Stepwise Substitutions in a Minibinder Against a VRR-NUC Domain-Containing Protein

The target is a bacterial VRR-NUC domain-containing protein, possibly one domain of it: MLEKDIEQYLVKRCKALGWLCPKFTSPGRRSVPDRIVIMPDARIAFVELKRGTIKASKAQAYEHDKLRKLGHLVFVIGSCQGVDRFIGEMS

The starting binder is an 89-residue minibinder: GAKKYIKKLKKIEKKIDKVEKKIKKMKEKGPDDDEKEELEQQLLDLVMQALEVRYEALQKLGPEDKKKVMKHYRKAIRKLFHAMQILEQ

Both the structures and the outcomes below were computed by a structure prediction model, not measured, and real binding may differ.

1. The first design carried R78A/M84R, both on the binder's helix 3. In the starting binder, R78 made only light contact with the target's P40 and A42, while M84 packed against L20. For binding to the target, R78A/M84R was predicted to be harmful, so the starting binder remained the working design. A78 lost its light contacts. R84 stayed against L20 and gained an H-bond to the backbone of G18, but the whole pose shifted, and L51 and I77 gave up some of their packing. One plausible reason is that a charged side chain suits the greasy surface of L20 poorly, though the two substitutions were not separated.

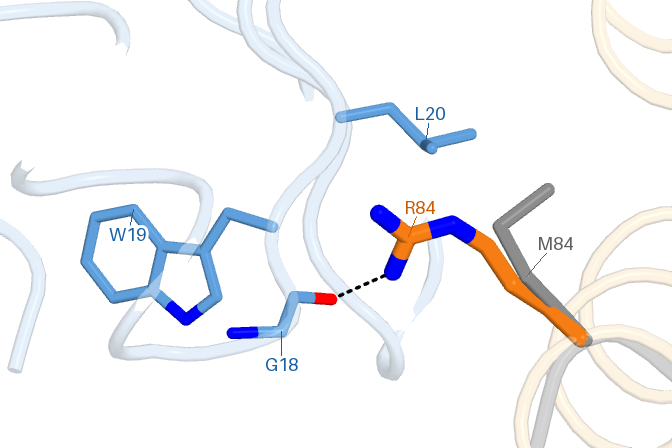
Close-up of M84R near the target's G18, W19 and L20, with the old side chain in gray, the new one in orange, the target's residues in blue, and the old binder laid onto the new pose. Dashes in these pictures mark polar contacts in a single prediction; the text follows the consensus of the predictions, so the two can differ.

2. The next design carried R54N/Q85D. R54, on helix 2, lightly touched the target's L70, G71 and H72; Q85, on helix 3, grazed L20. The R54N/Q85D variant's affinity was predicted to sink below that of the working design, which was kept. N54 no longer reached the target steadily, whereas D85 still grazed L20. Asparagine is shorter than arginine and carries no charge, which may explain the lost contact. R74 also lost its packing on A42, so the blame cannot be assigned to one substitution.

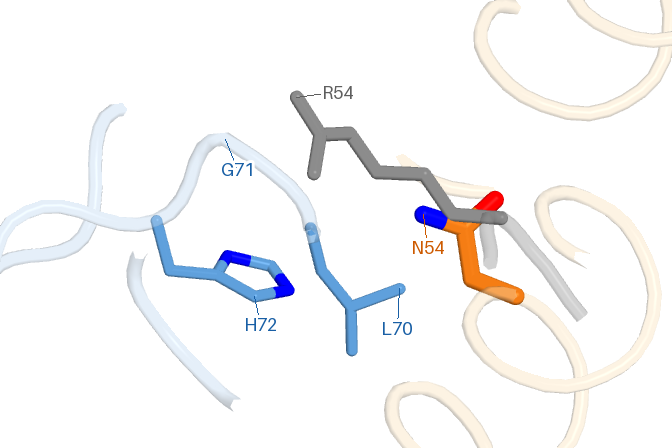
Close-up of R54N near the target's L70, G71 and H72.

3. This design carried E52A/R54K, both on helix 2. E52 had no steady contact with the target, and R54 had the same light contacts as before. With E52A/R54K made, predicted binding to the target would probably be about the same, and the working design stayed as it was. Neither A52 nor K54 held a steady contact. Lysine does keep arginine's positive charge, which may be why the change was tolerated.

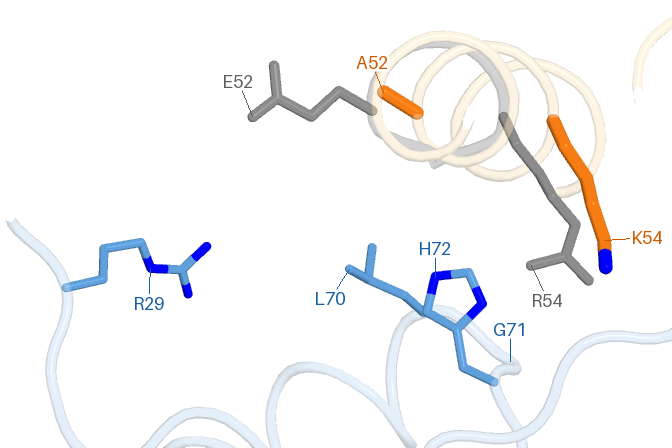
Close-up of R54K and E52A near the target's R29, L70, G71 and H72.

4. Here the substitutions were F81Y/E88Y, both on helix 3. F81 packed against the target's L20, I38, M39 and P40, while E88 touched nothing steadily. The F81Y/E88Y variant looked, by prediction, like a better binder than the working design, and both substitutions were carried forward. Y81 kept all of F81's packing, added G18 to it, and made an H-bond to the backbone of G18. Y88 now packed on L20. Tyrosine offers both an aromatic ring and a polar hydroxyl, which would suit this mixed surface, but the pair was tested together.

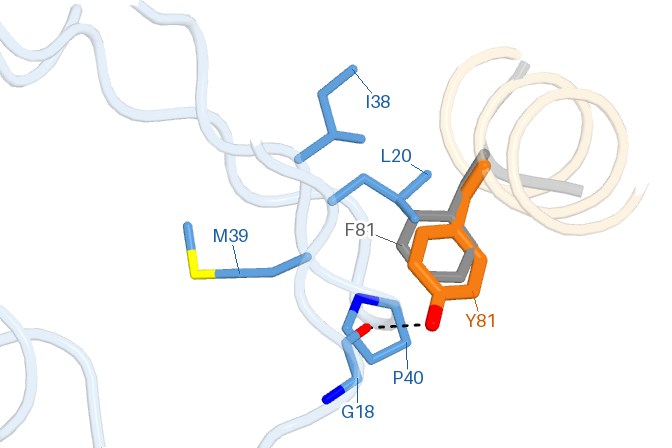
Close-up of F81Y near the target's G18, L20, I38, M39 and P40.

5. The next design carried R54K/Y81F, the second of which restored the original residue. In the working design R54 now made an H-bond to the backbone of L70, and Y81 had the contacts just described. According to the prediction, the R54K/Y81F variant bound the target about as well as the working design, which was retained. K54 packed on H72 instead, and F81 kept the packing on L20, I38, M39 and P40 but lost the H-bond. The aromatic ring may therefore matter more at position 81 than the hydroxyl.

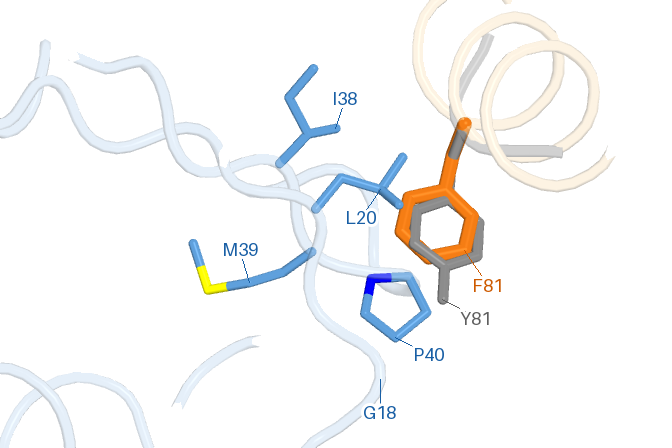
Close-up of Y81F near the target's G18, L20, I38, M39 and P40.

6. This design carried L51M/Y55D, both on helix 2. L51 packed on the target's F46 and H72, and Y55 packed on L70. For binding to the target, L51M/Y55D was predicted to be beneficial, and both substitutions joined the working design. M51 reached I44 as well as F46 and H72. D55 still packed on L70, and added packing and an H-bond to H72. Nearby, R54 and Q59 gained packing on H72 and L70, and L44 gained packing on P22. Aspartate's polarity probably suits histidine, but the gain cannot be divided between the two substitutions.

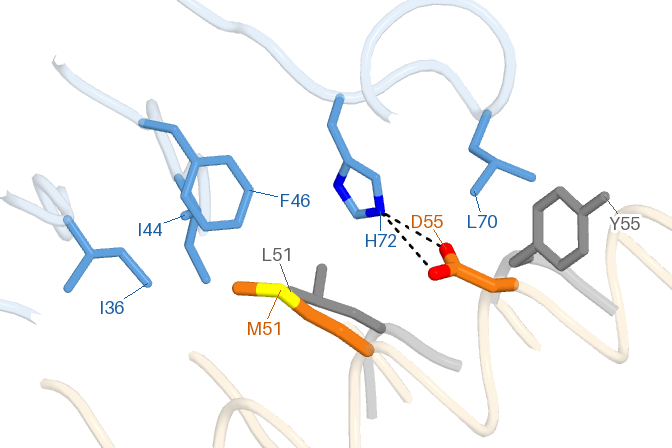
Close-up of L51M and Y55D near the target's I36, I44, F46, L70 and H72.

7. The substitutions here were L44I/R54L, on helix 2. L44 packed on the target's P22; R54 made H-bonds to H72 and to the backbone of L70, and packed on H72. The L44I/R54L variant's affinity was predicted to fall far below that of the working design, which was kept. I44 held P22 and added F24, but L54 had no steady contact, and D55 lost its packing on H72. Leucine cannot make the H-bonds that arginine did, a likely part of the loss.

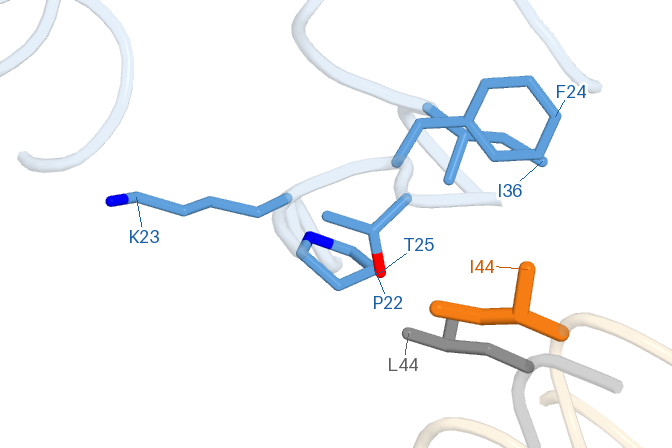
Close-up of L44I near the target's P22, K23, F24, T25 and I36.

8. R54K/Y81F was then tried again, this time in the newer working design. R54 had the H-bonds and packing just described, and Y81 packed on L20, I38, M39 and P40 with an H-bond to the backbone of G18. With R54K/Y81F made, predicted binding would probably be little changed, and the working design stood. K54 only grazed H72, and F81 kept its packing without the H-bond. E37 and Q41 gained H-bonds to T25 and to the backbone of K23, and E40 packed on P22; these may have offset the losses.

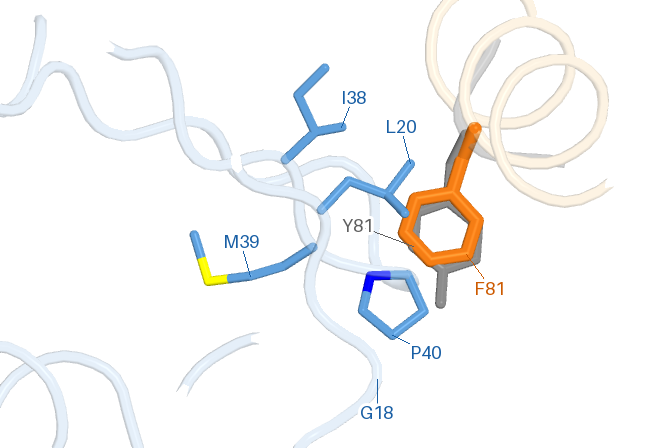
Close-up of Y81F, in the newer working design, near the target's G18, L20, I38, M39 and P40.

9. This design carried Q59Y/Y81M. Q59, on helix 2, packed on the target's L70, and Y81 had the contacts already given. The Q59Y/Y81M variant looked, by prediction, like a much worse binder than the working design, which was kept. Y59 lost steady contact, and R54 lost its H-bond to the backbone of L70 and its packing on H72. M81 kept the packing but not the H-bond. Tyrosine's bulk may have disturbed the area around L70, though methionine's lack of an aromatic ring could also have contributed.

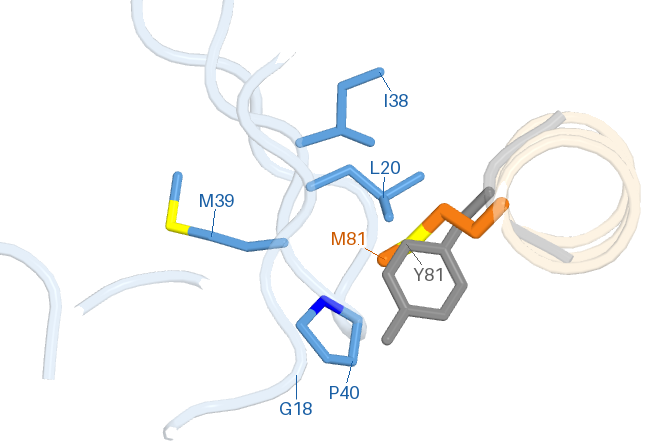
Close-up of Y81M near the target's G18, L20, I38, M39 and P40.

10. Next came Q41R/M84L. Q41, on helix 2, made an H-bond to the target's T25, and M84 packed on L20 and P22. According to the prediction, the Q41R/M84L variant bound the target about as well as the working design, which was retained. R41 had no steady contact, and L84 kept L20 but lost P22. Leucine is hydrophobic like methionine, which may be why the swap was tolerated.

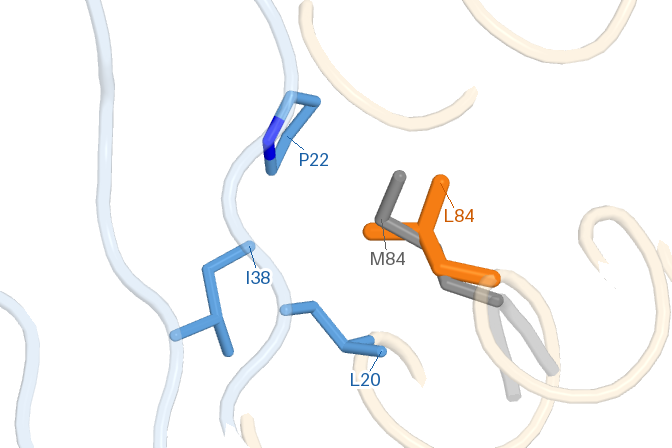
Close-up of M84L near the target's L20, P22 and I38.

11. The substitutions were L44M/I77F. L44 packed on the target's P22, and I77, on helix 3, packed on A42 and I44. For binding to the target, L44M/I77F was predicted to be very harmful, and the working design stayed as it was. Yet M44 kept P22 and added F24, F77 kept both its neighbors, and M48 gained S26. The contacts do not explain so large a drop.

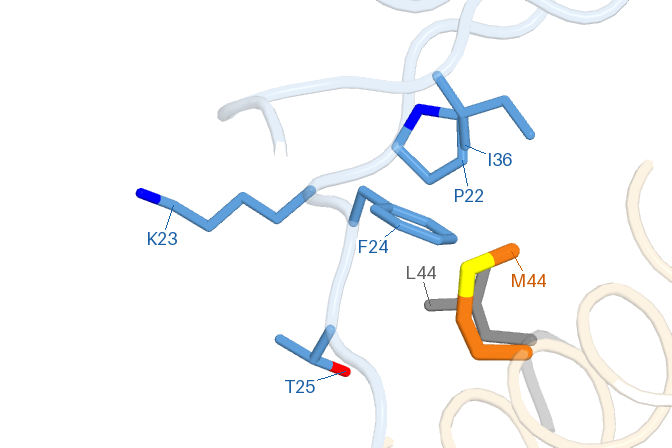
Close-up of L44M near the target's P22, K23, F24, T25 and I36.

12. This design carried L44Q/R74Q. L44 packed on the target's P22, and R74, on helix 3, packed on A42. The L44Q/R74Q variant's affinity was predicted to stay about level with that of the working design, which was kept. Q44 made H-bonds to T25 and to the backbone of K23 and T25, while Q74 still packed on A42. Glutamine's polar side chain may have replaced packing with H-bonds at little net cost.

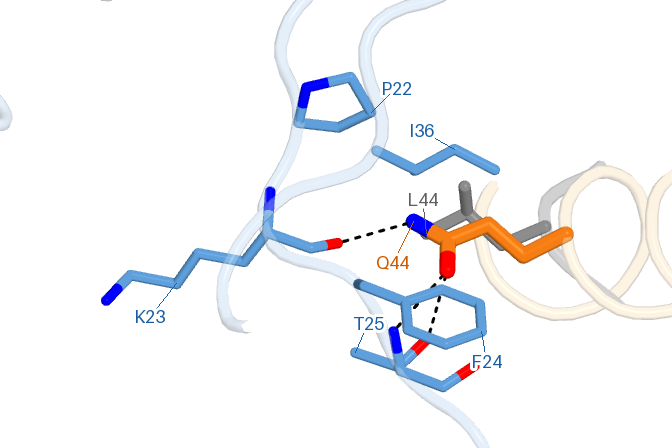
Close-up of L44Q near the target's P22, K23, F24, T25 and I36.

13. Here R54Y/Q59F was tried. R54 made its H-bonds to H72 and the backbone of L70, and Q59 packed on L70. With R54Y/Q59F made, predicted binding to the target would probably be badly compromised, and the working design remained. Neither Y54 nor F59 kept a steady contact, and D55 lost its packing on H72. Tyrosine lacks arginine's positive charge, a possible cause, but the two changes cannot be told apart.

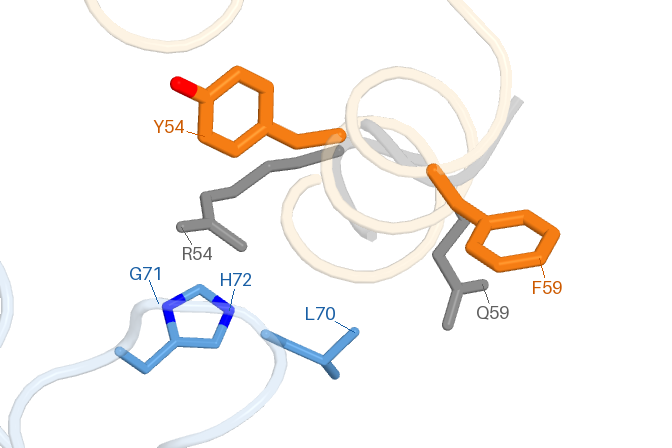
Close-up of R54Y and Q59F near the target's L70, G71 and H72.

14. The next design carried M51H/L80E. M51 packed on the target's I44, F46 and H72, and L80, on helix 3, grazed I38. The M51H/L80E variant looked, by prediction, like a much worse binder than the working design, which was kept. The model could no longer place the binder on the target with confidence, so no new contacts can be read. Both substitutions put polar groups beside hydrophobic residues, a likely problem.

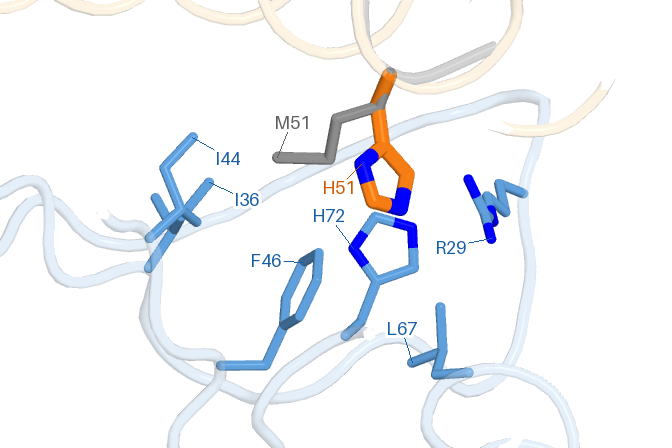
Close-up of M51H near the target's R29, I36, I44, F46, L67 and H72, with the variant laid onto the earlier design's pose.

15. This design carried I77L/Y81V. I77 packed on the target's A42 and I44, and Y81 had its usual packing and H-bond. According to the prediction, the I77L/Y81V variant bound the target far worse than the working design, which was retained. L77 kept both contacts, but V81 only grazed I38, M39 and P40 and lost L20 and the H-bond. Valine is smaller than tyrosine and has no ring, which probably left this surface poorly covered.

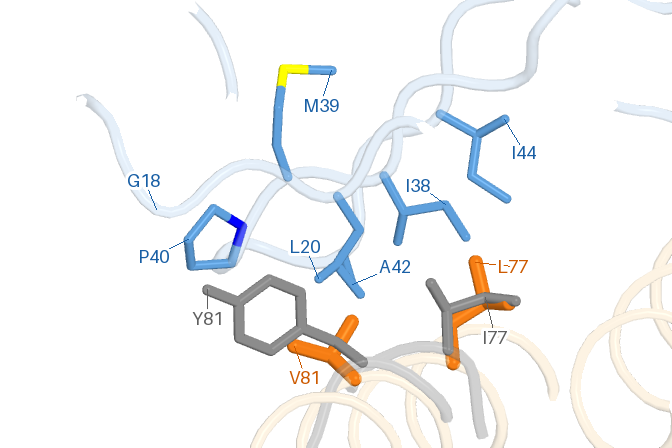
Close-up of Y81V and I77L near the target's G18, L20, I38, M39, P40, A42 and I44.

16. The substitutions were R74K/M84L, on helix 3. R74 packed on the target's A42, and M84 on L20 and P22. For binding to the target, R74K/M84L was predicted to be inconsequential, and the working design was unchanged. K74 still packed on A42, L84 kept only L20, and D45 gained a salt bridge with R29. Leucine's hydrophobic character again seems to have been enough at position 84.

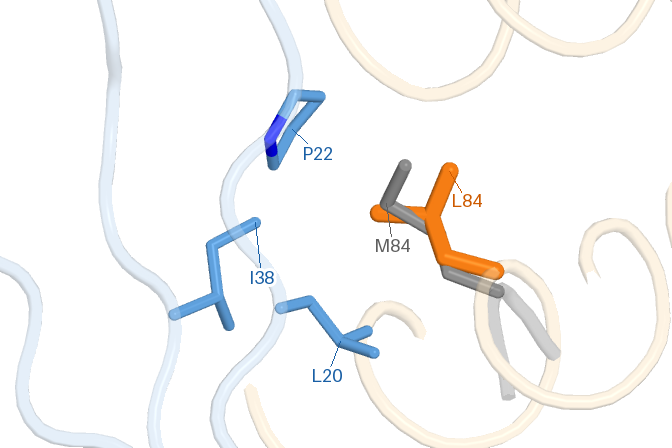
Close-up of M84L, made alongside R74K, near the target's L20, P22 and I38.

The best design overall was therefore the one from paragraph 6, with F81Y, E88Y, L51M and Y55D, predicted to bind far better than the starting binder: GAKKYIKKLKKIEKKIDKVEKKIKKMKEKGPDDDEKEELEQQLLDLVMQAMEVRDEALQKLGPEDKKKVMKHYRKAIRKLYHAMQILYQ

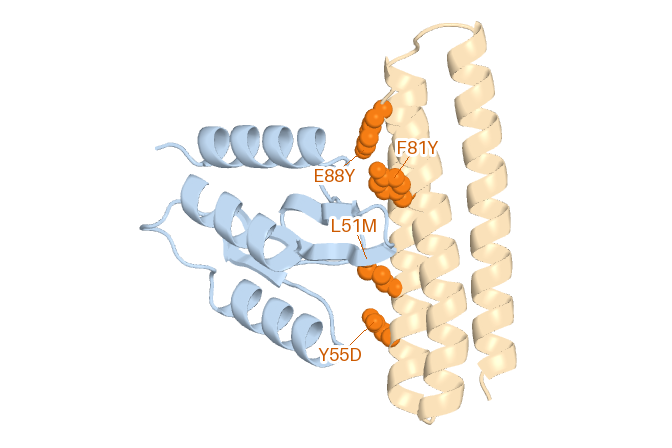
The whole final complex, with the target in pale blue, the binder in pale orange, and the side chains that differ from the start as orange spheres.

What this target wants, as far as the predictions show, is a binder with two helices that cover a hydrophobic strand surface and meet polar groups at its edges. Position 81 favors an aromatic ring against L20, I38, M39 and P40: tyrosine and phenylalanine scored alike, while methionine and valine appeared only in much weaker pairs. Position 84 favors an uncharged hydrophobic residue, methionine or leucine, over arginine. Position 54 favors a positive charge near L70 and H72; lysine held level three times, whereas asparagine, leucine and tyrosine all came in losing pairs. Methionine at 51 and aspartate at 55 arrived together, as did the tyrosines at 81 and 88, so their separate worth is unknown. Position 59 is best left as glutamine, and 77 as isoleucine, though their replacements were never tested alone. Positions 41, 44 and 74 tolerated some polar or charged changes. The predictions advise against polar groups facing I44 and F46, and against assuming that preserved contacts mean preserved binding.